Biochemist: The target is the eukaryotic U6 snRNA-associated Sm-like protein LSm6.

Target sequence: MSLRKQTPSDFLKQIGRPVVVKLNSGVDYRGVLACLDGYMNIALEQTEEYVNGQLKNKYGDAFIRGNNVLYISTQKRRM

Starting minibinder: GLRAEARAIREELKALVAQLPPEERERYKALMSVLKSIAEGKVDSVDGFVTDELTRRLLDFFEYMVRELREYVRDLNQ

Co-folded model of the target and the binder:
């Protein structure tokens, strides 16, 4: 009966919002958050890769492995 | 397999989202898109190969979210 036993992290409340995912390598990925699991594995829609502030690649729907993630930030209003 | 599971999860999610107030539906569009891409085998990995293990972990989480949403929709209809 514990309906909240598997309740997602606070980042789950951000599903459907634009995010920036910073990797340990220093690369940024921007996209719409589709999923974030408990191991920081991430699924993004409309994923764009930025290196040194420049758009380098577009990926569409993509996965990012959690072991490479430094942090995730929501883009609410401004940079 | 994993593609069939993604299709099944997407179909249930689609049915549940249709039962939500319209203003609550938009947040699920990205999730539905990714499930479709998984079902079609069209997901990239920006930092390595897409593996069955990674896909399974994400699908398990999607299924958990569908379960949470199913309970929410049930409560709305009561």
């Amino acid at each position: 009966m514990s309906l909240r036993k598997q309740t997602p992290s606070d980042f789950l409340k951000q599903i459907g919002r634009p995010v920036v995912v910073k990797l340990n390598s220093g690369v940024d990925y921007r996209g719409v958050l589709a999923c974030l699991d408990g191991y920081m594995n991430i699924a993004l829609e409309q994923t764009e890769e930025y290196v040194n502030g420049q758009l380098k690649n577009k990926y569409g729907d993509a996965f990012i492995r959690g072991n490479n993630v430094l942090y995730i930030s929501t883009q609410k209003r401004r940079m | 397999g994993l593609r069939a599971e993604a299709r099944a999860i997407r179909e249930e999610l689609k049915a549940l989202v249709a039962q939500l107030p319209p203003e609550e539906r938009e947040r699920y569009k990205a999730l539905m898109s990714v499930l479709k891409s998984i079902a079609e085998g069209k997901v990239d990995s920006v930092d390595g190969f897409v593996t069955d293990e990674l896909t399974r972990r994400l699908l398990d989480f999607f299924e958990y979210m569908v379960r949470e949403l199913r309970e929410y929709v049930r409560d709305l209809n009561q």

Structural biologist: The structures and all effects on binding are computed, not measured, and reflect how a prediction model judges the interface.

Biochemist: With the starting binder as the template, what does Tyr64Glu do?

Structural biologist: Tyr64, in binder helix 3, has no consistent target contact. The mutant is expected to be a weaker binder. It cannot be placed reliably on LSm6, so contacts offer no explanation.

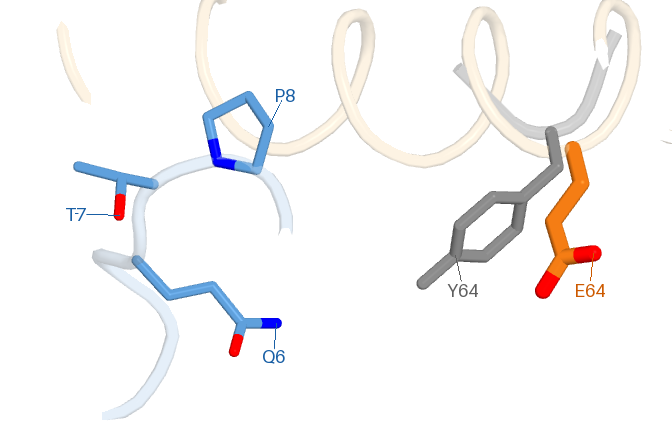
Tyr64Glu near target Gln6, Thr7 and Pro8, with the old side chain gray, the new one orange and target residues blue. The close-ups each come from a single predicted structure, whose polar contacts are dashed; some don't hold up in repeat predictions, and the text doesn't count them.

Biochemist: What about Val66Ala, in the same helix?

Structural biologist: Val66 also lacks a regular partner on the target. Predicted affinity decreases, and the binding geometry is uncertain. The smaller alanine may loosen the binder's own packing.

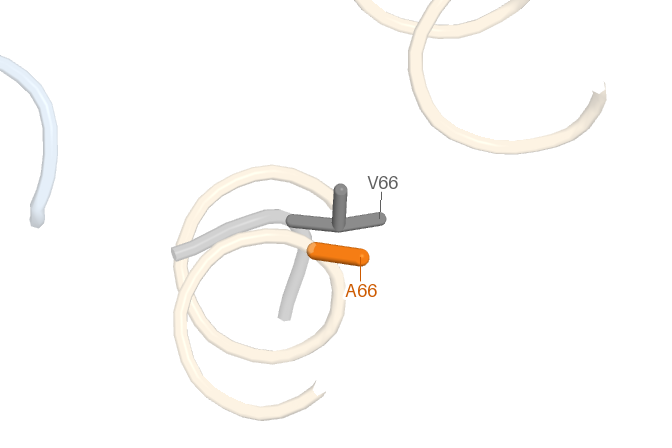
Val66Ala, with no target residue close enough to draw.

Biochemist: And Val50Ile?

Structural biologist: Val50, in the loop before helix 3, rests against target Phe63. The mutation is predicted to be damaging. No dependable pose emerges, so crowding by the extra carbon is only a guess.

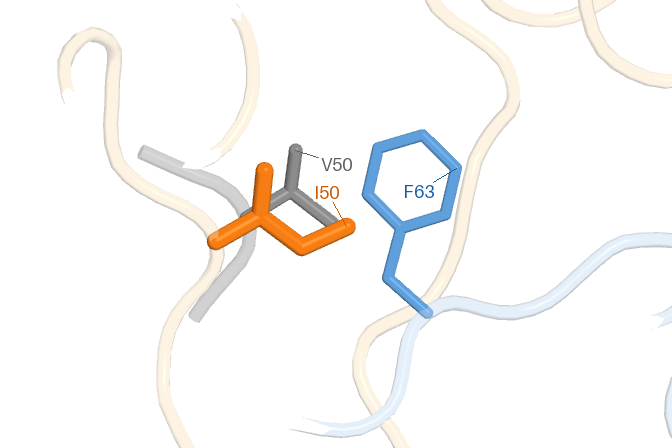
Val50Ile beside target Phe63.

Biochemist: What happens with Phe61Met?

Structural biologist: Phe61, in helix 3, lies against target Leu12, Cys35, Leu36 and Asp37. Predicted affinity increases greatly, and this mutant becomes the template. Met61 keeps the Cys35 and Asp37 contacts, while binder Leu58 reaches target Cys35 and binder Glu68 reaches target Pro8. Flexible methionine probably fits this surface better than a rigid ring, letting the helix settle.

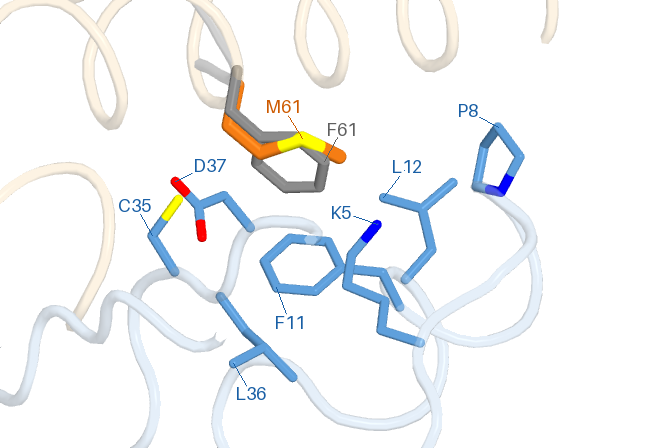
Phe61Met among target Leu12, Cys35, Leu36 and Asp37.

Biochemist: How does Arg27Val fare?

Structural biologist: Arg27, in helix 2, hydrogen-bonds to the backbone of target Leu12 and touches target Lys13. Valine is predicted to be tolerated, without a gain, so the template stays. It only grazes target Ile15 and Gly16, suggesting that the arginine's contacts are dispensable.

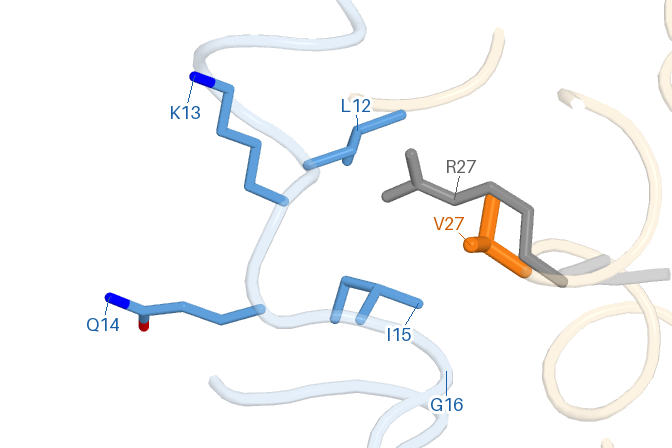
Arg27Val near target Leu12, Lys13, Ile15 and Gly16.

Biochemist: And Val34Ile, further along that helix?

Structural biologist: Val34 sits against target Ala34 and Asp61. The mutant is expected to be a much weaker binder. Isoleucine keeps both contacts and adds target Ala43, but binder Asp44 leaves target Tyr59, and binder Phe49 loses its backbone hydrogen bond to target Arg65. Extra bulk here may push the binder's loop out of position.

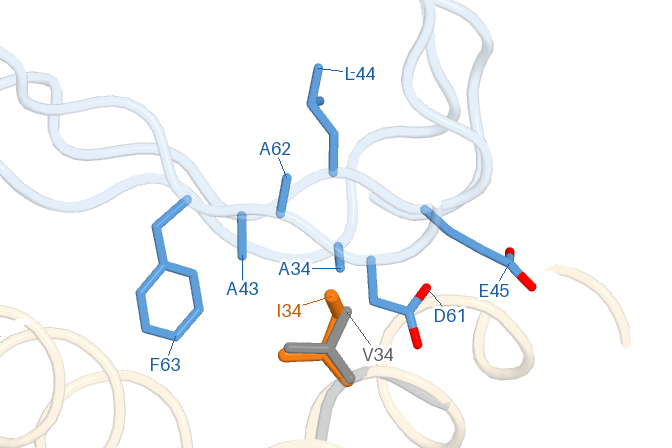
Val34Ile facing target Ala34, Ala43 and Asp61.

Biochemist: What does Thr55Ile do?

Structural biologist: Thr55, in helix 3, just brushes target Phe63. Predicted affinity decreases sharply. Isoleucine finds no lasting contact, binder Phe49 loses its bond to target Arg65, and binder Leu58 parts from target Asn41. Threonine's size or hydroxyl may help position the neighbouring loop.

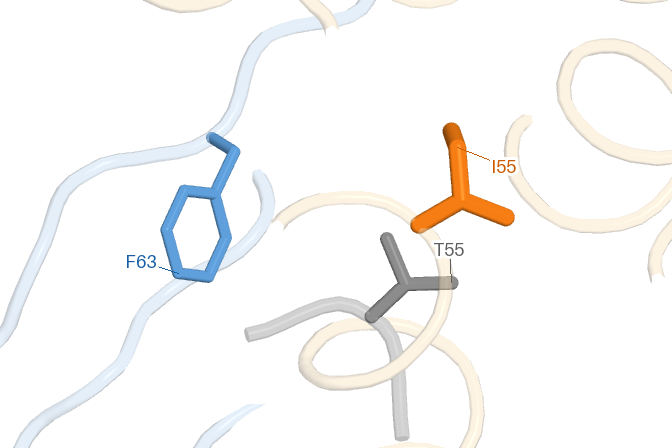
Thr55Ile near target Phe63.

Biochemist: What about Gly48Asp?

Structural biologist: Gly48, in the loop, makes only glancing contact with target Arg65. The mutation is predicted to be very damaging. Aspartate forms no stable salt bridge with that arginine, and the backbone bond from binder Phe49 disappears. The loop may need a backbone shape that glycine adopts more easily.

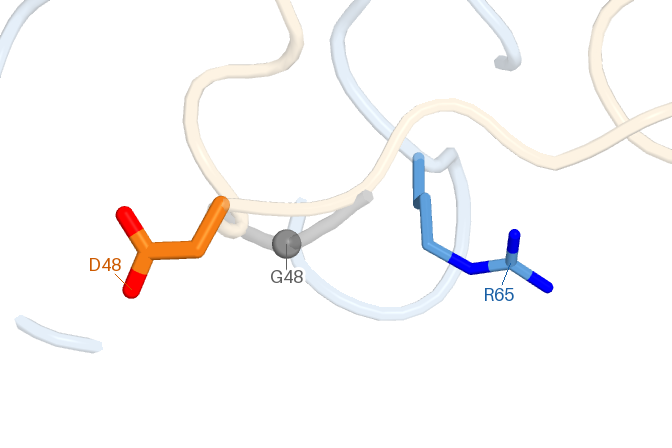
Gly48Asp near target Arg65.

Biochemist: And Ala30Trp?

Structural biologist: Ala30, in helix 2, nestles against target Val32, Ala34 and Glu45. This is expected to be a far weaker binder. Its placement is unreliable, probably because tryptophan cannot fit a space suited to a methyl group.

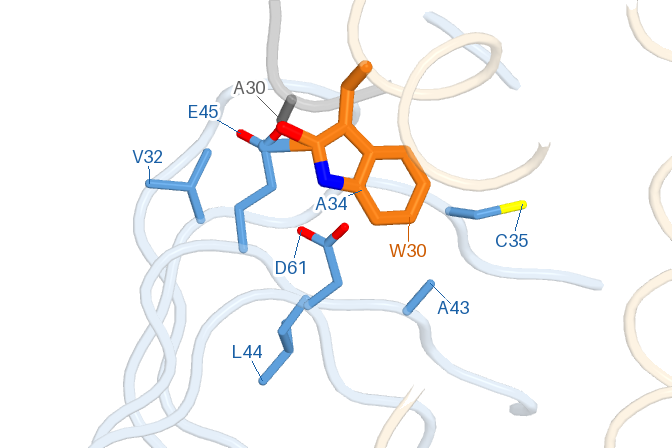
Ala30Trp facing target Val32, Ala34 and Glu45.

Biochemist: How does Val50Thr compare with the template?

Structural biologist: Val50 is the loop residue resting on target Phe63. Predicted affinity decreases steeply. Threonine loses that contact, and binder Phe49 touches target Arg65 instead of hydrogen-bonding to it. Binder Leu58 and Tyr64 also leave target Cys35 and Pro8, respectively. Together with the isoleucine result, this suggests that both valine's size and its nonpolar character matter.

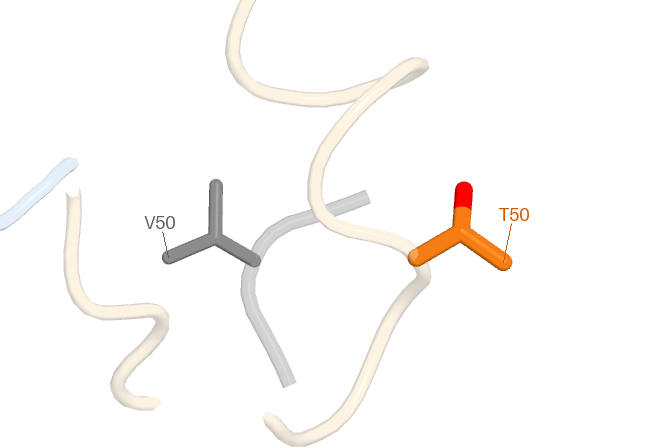
Val50Thr, with the old binder overlaid on the new pose and no target residue close enough to draw.

Biochemist: What happens with Asp44Lys?

Structural biologist: Asp44, in the loop, touches target Tyr59 and forms backbone-to-backbone hydrogen bonds with target Asp61 and Phe63. Lysine is predicted to be advantageous and joins Met61 in the template. It keeps the same contacts, while binder Glu68 leaves target Pro8, so contacts don't explain the gain. A positive charge may be more comfortable near acidic Asp61.

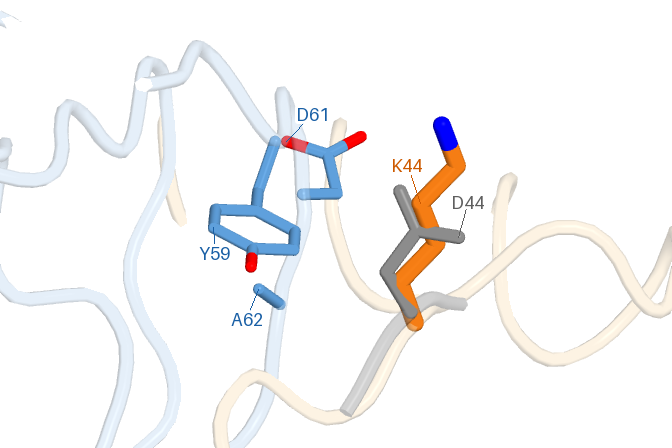
Asp44Lys beside target Tyr59, Asp61 and Ala62.

Biochemist: And Ser33His?

Structural biologist: Ser33, in helix 2, touches target Glu45 and hydrogen-bonds to target Asp61. Predicted affinity is about unchanged, so serine stays. Histidine preserves both interactions, which may be all this position needs. Binder Val34 and Val43 pick up target Glu45 and Asp61, respectively, without evident benefit.

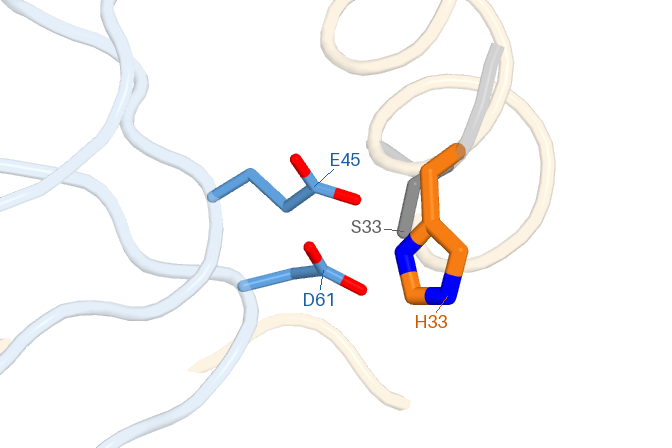
Ser33His beside target Glu45 and Asp61.

Biochemist: What does Arg57Tyr do?

Structural biologist: Arg57, in helix 3, leans on target Tyr39. The mutant is expected to be a weaker binder. Tyrosine hydrogen-bonds to target Asp37 and Asn41, and binder Met61 and Phe62 gain contacts. However, binder Leu31, Ile38 and Val43 lose target Ile15, Phe63 and Ala62, respectively. The ring may favor helix 3 at the expense of helix 2 and the loop.

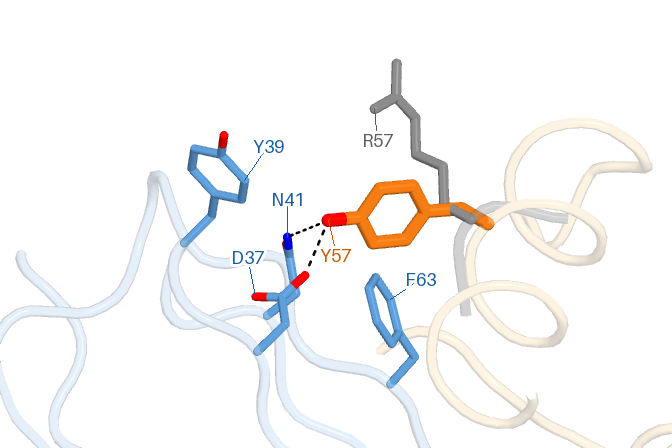
Arg57Tyr near target Asp37, Tyr39 and Asn41, with the old binder overlaid on the new pose.

Biochemist: What about Lys29His?

Structural biologist: Lys29, in helix 2, scarcely reaches target Glu45. The mutation is predicted to be neutral and is not kept. Histidine hydrogen-bonds to Glu45, but competition from water may cancel the benefit.

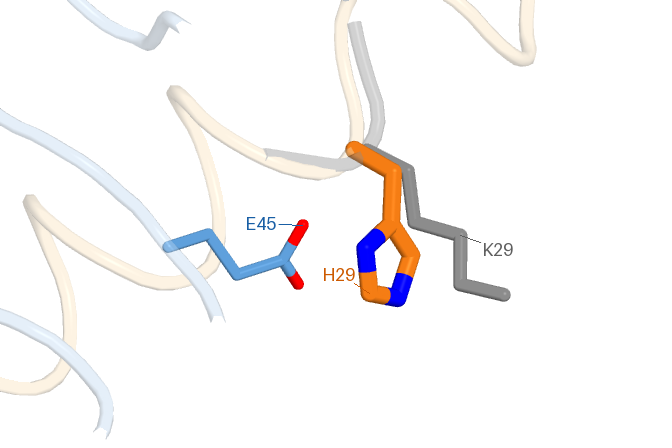
Lys29His near target Glu45.

Biochemist: And Leu31Ala?

Structural biologist: Leu31, also in helix 2, contacts target Ile15 and Ala34. Predicted affinity increases, and the template takes on Ala31. Alanine only skims target Ala34, but binder Met61 gains target Leu36, Asn41 and Ile42. Removing bulk may let helix 3 sit closer. That apparently outweighs binder Arg27 losing its bond to target Leu12, and binder Ile38 and Val43 leaving target Phe63.

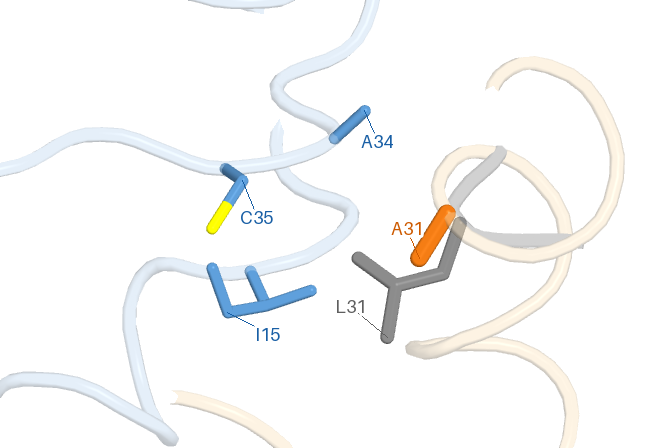
Leu31Ala near target Ile15, Ala34 and Cys35.

Biochemist: How does Tyr72Phe fare?

Structural biologist: Tyr72, in helix 3, lies on target Thr7 and Pro8. Predicted affinity hardly moves, and tyrosine stays. Phenylalanine keeps both contacts and adds target Gln6, so the hydroxyl seems unnecessary. New hydrogen bonds involving backbone atoms link binder Arg27 to target Lys13, and binder Leu76 and Gln78 to target Arg4, without a clear payoff.

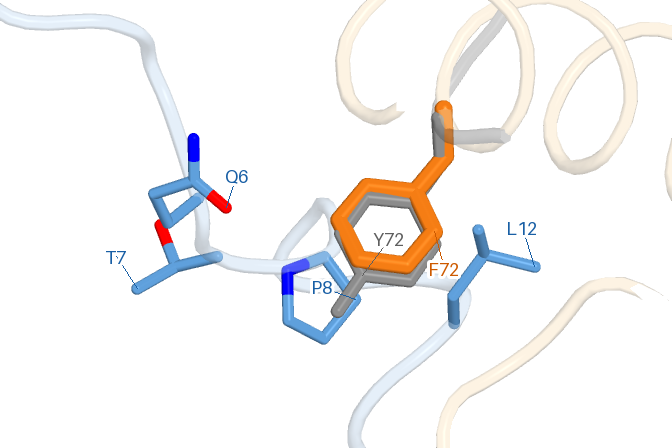
Tyr72Phe beside target Gln6, Thr7 and Pro8.

Biochemist: What happens with Gln78Glu?

Structural biologist: Gln78, the binder's C-terminal residue, has no persistent target contact. Glutamate is predicted to be tolerated but is not adopted. It only brushes target Arg4, while binder Met61 loses target Phe63. The chain end may be too mobile for a useful charge pair.

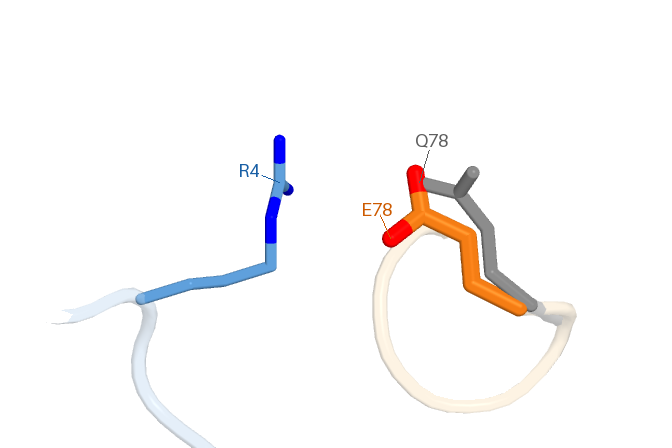
Gln78Glu near target Arg4.

Biochemist: And Leu58Thr?

Structural biologist: Leu58, in helix 3, presses on target Phe63. The mutant is expected to bind about equally well, leaving the template unchanged. Threonine still touches Phe63, and binder Ile38 and Val43 regain that ring as Met61 loses it. These shifts may offset one another.

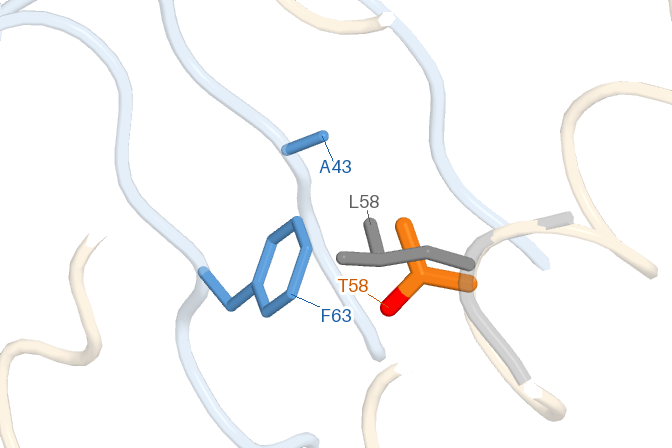
Leu58Thr near target Ala43 and Phe63.

Biochemist: What about Arg57Ser?

Structural biologist: In this template, Arg57 only grazes target Asn41 and Phe63. Serine is predicted to be tolerated, with no gain to carry forward. It hydrogen-bonds to target Asp37. Among other shifts, binder Ile38 and Val43 regain target Phe63, while binder Met61 loses target Cys35 and Leu36. Since tyrosine also bonds to Asp37, that bond alone seems insufficient to help.

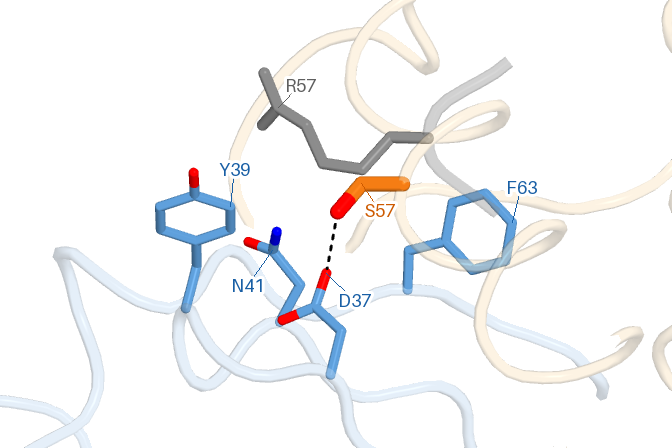
Arg57Ser near target Asp37, Tyr39, Asn41 and Phe63.

Biochemist: Which design comes out best overall?

Structural biologist: The one carrying Phe61Met, Asp44Lys and Leu31Ala. It is expected to be a much stronger binder than the start, and its interface is modelled with confidence.

Its sequence: GLRAEARAIREELKALVAQLPPEERERYKAAMSVLKSIAEGKVKSVDGFVTDELTRRLLDMFEYMVRELREYVRDLNQ

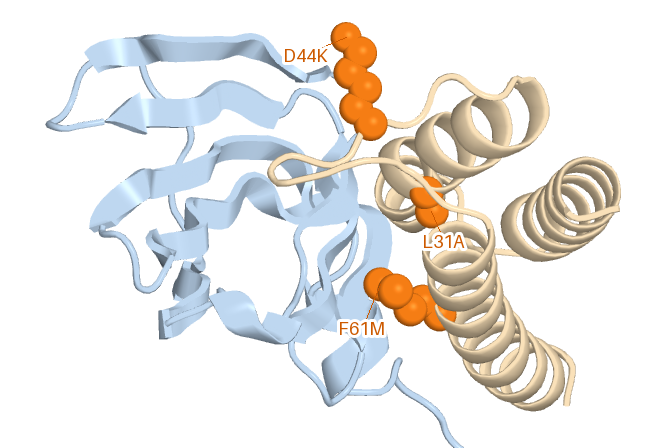
The final complex, with the target pale blue, the binder pale orange and the side chains of Ala31, Lys44 and Met61 as orange spheres.

Biochemist: So what does LSm6 want from a binder?

Structural biologist: The predictions favor two closely fitted helices and a loop that pairs with a target strand. In helix 3, flexible Met61 is preferred to phenylalanine against target Cys35 through Asp37. Binder Leu54 and Leu58 cover target Phe63, though threonine can serve at 58. Binder Met65 meets target Phe11 and Ile15, and either tyrosine or phenylalanine at 72 covers target Thr7 and Pro8.

In helix 2, they favor compact side chains facing target Ala34: alanine at 30 and 31, and valine at 34. Binder Ser33 and Ser37 supply hydrogen bonds to target Asp61, with histidine acceptable at 33.

In the loop, binder Lys44 and Val46 bond to the target backbone at Phe63, and binder Asp47 forms a salt bridge with target Arg65. The predictions prefer lysine to aspartate at 44, along with keeping Gly48, Val50 and nearby Thr55.

They disfavor added bulk at binder positions 30 and 34, tyrosine at 57, glutamate at 64 and alanine at 66. An extra hydrogen bond seems to count for less than keeping both helices and the loop seated together.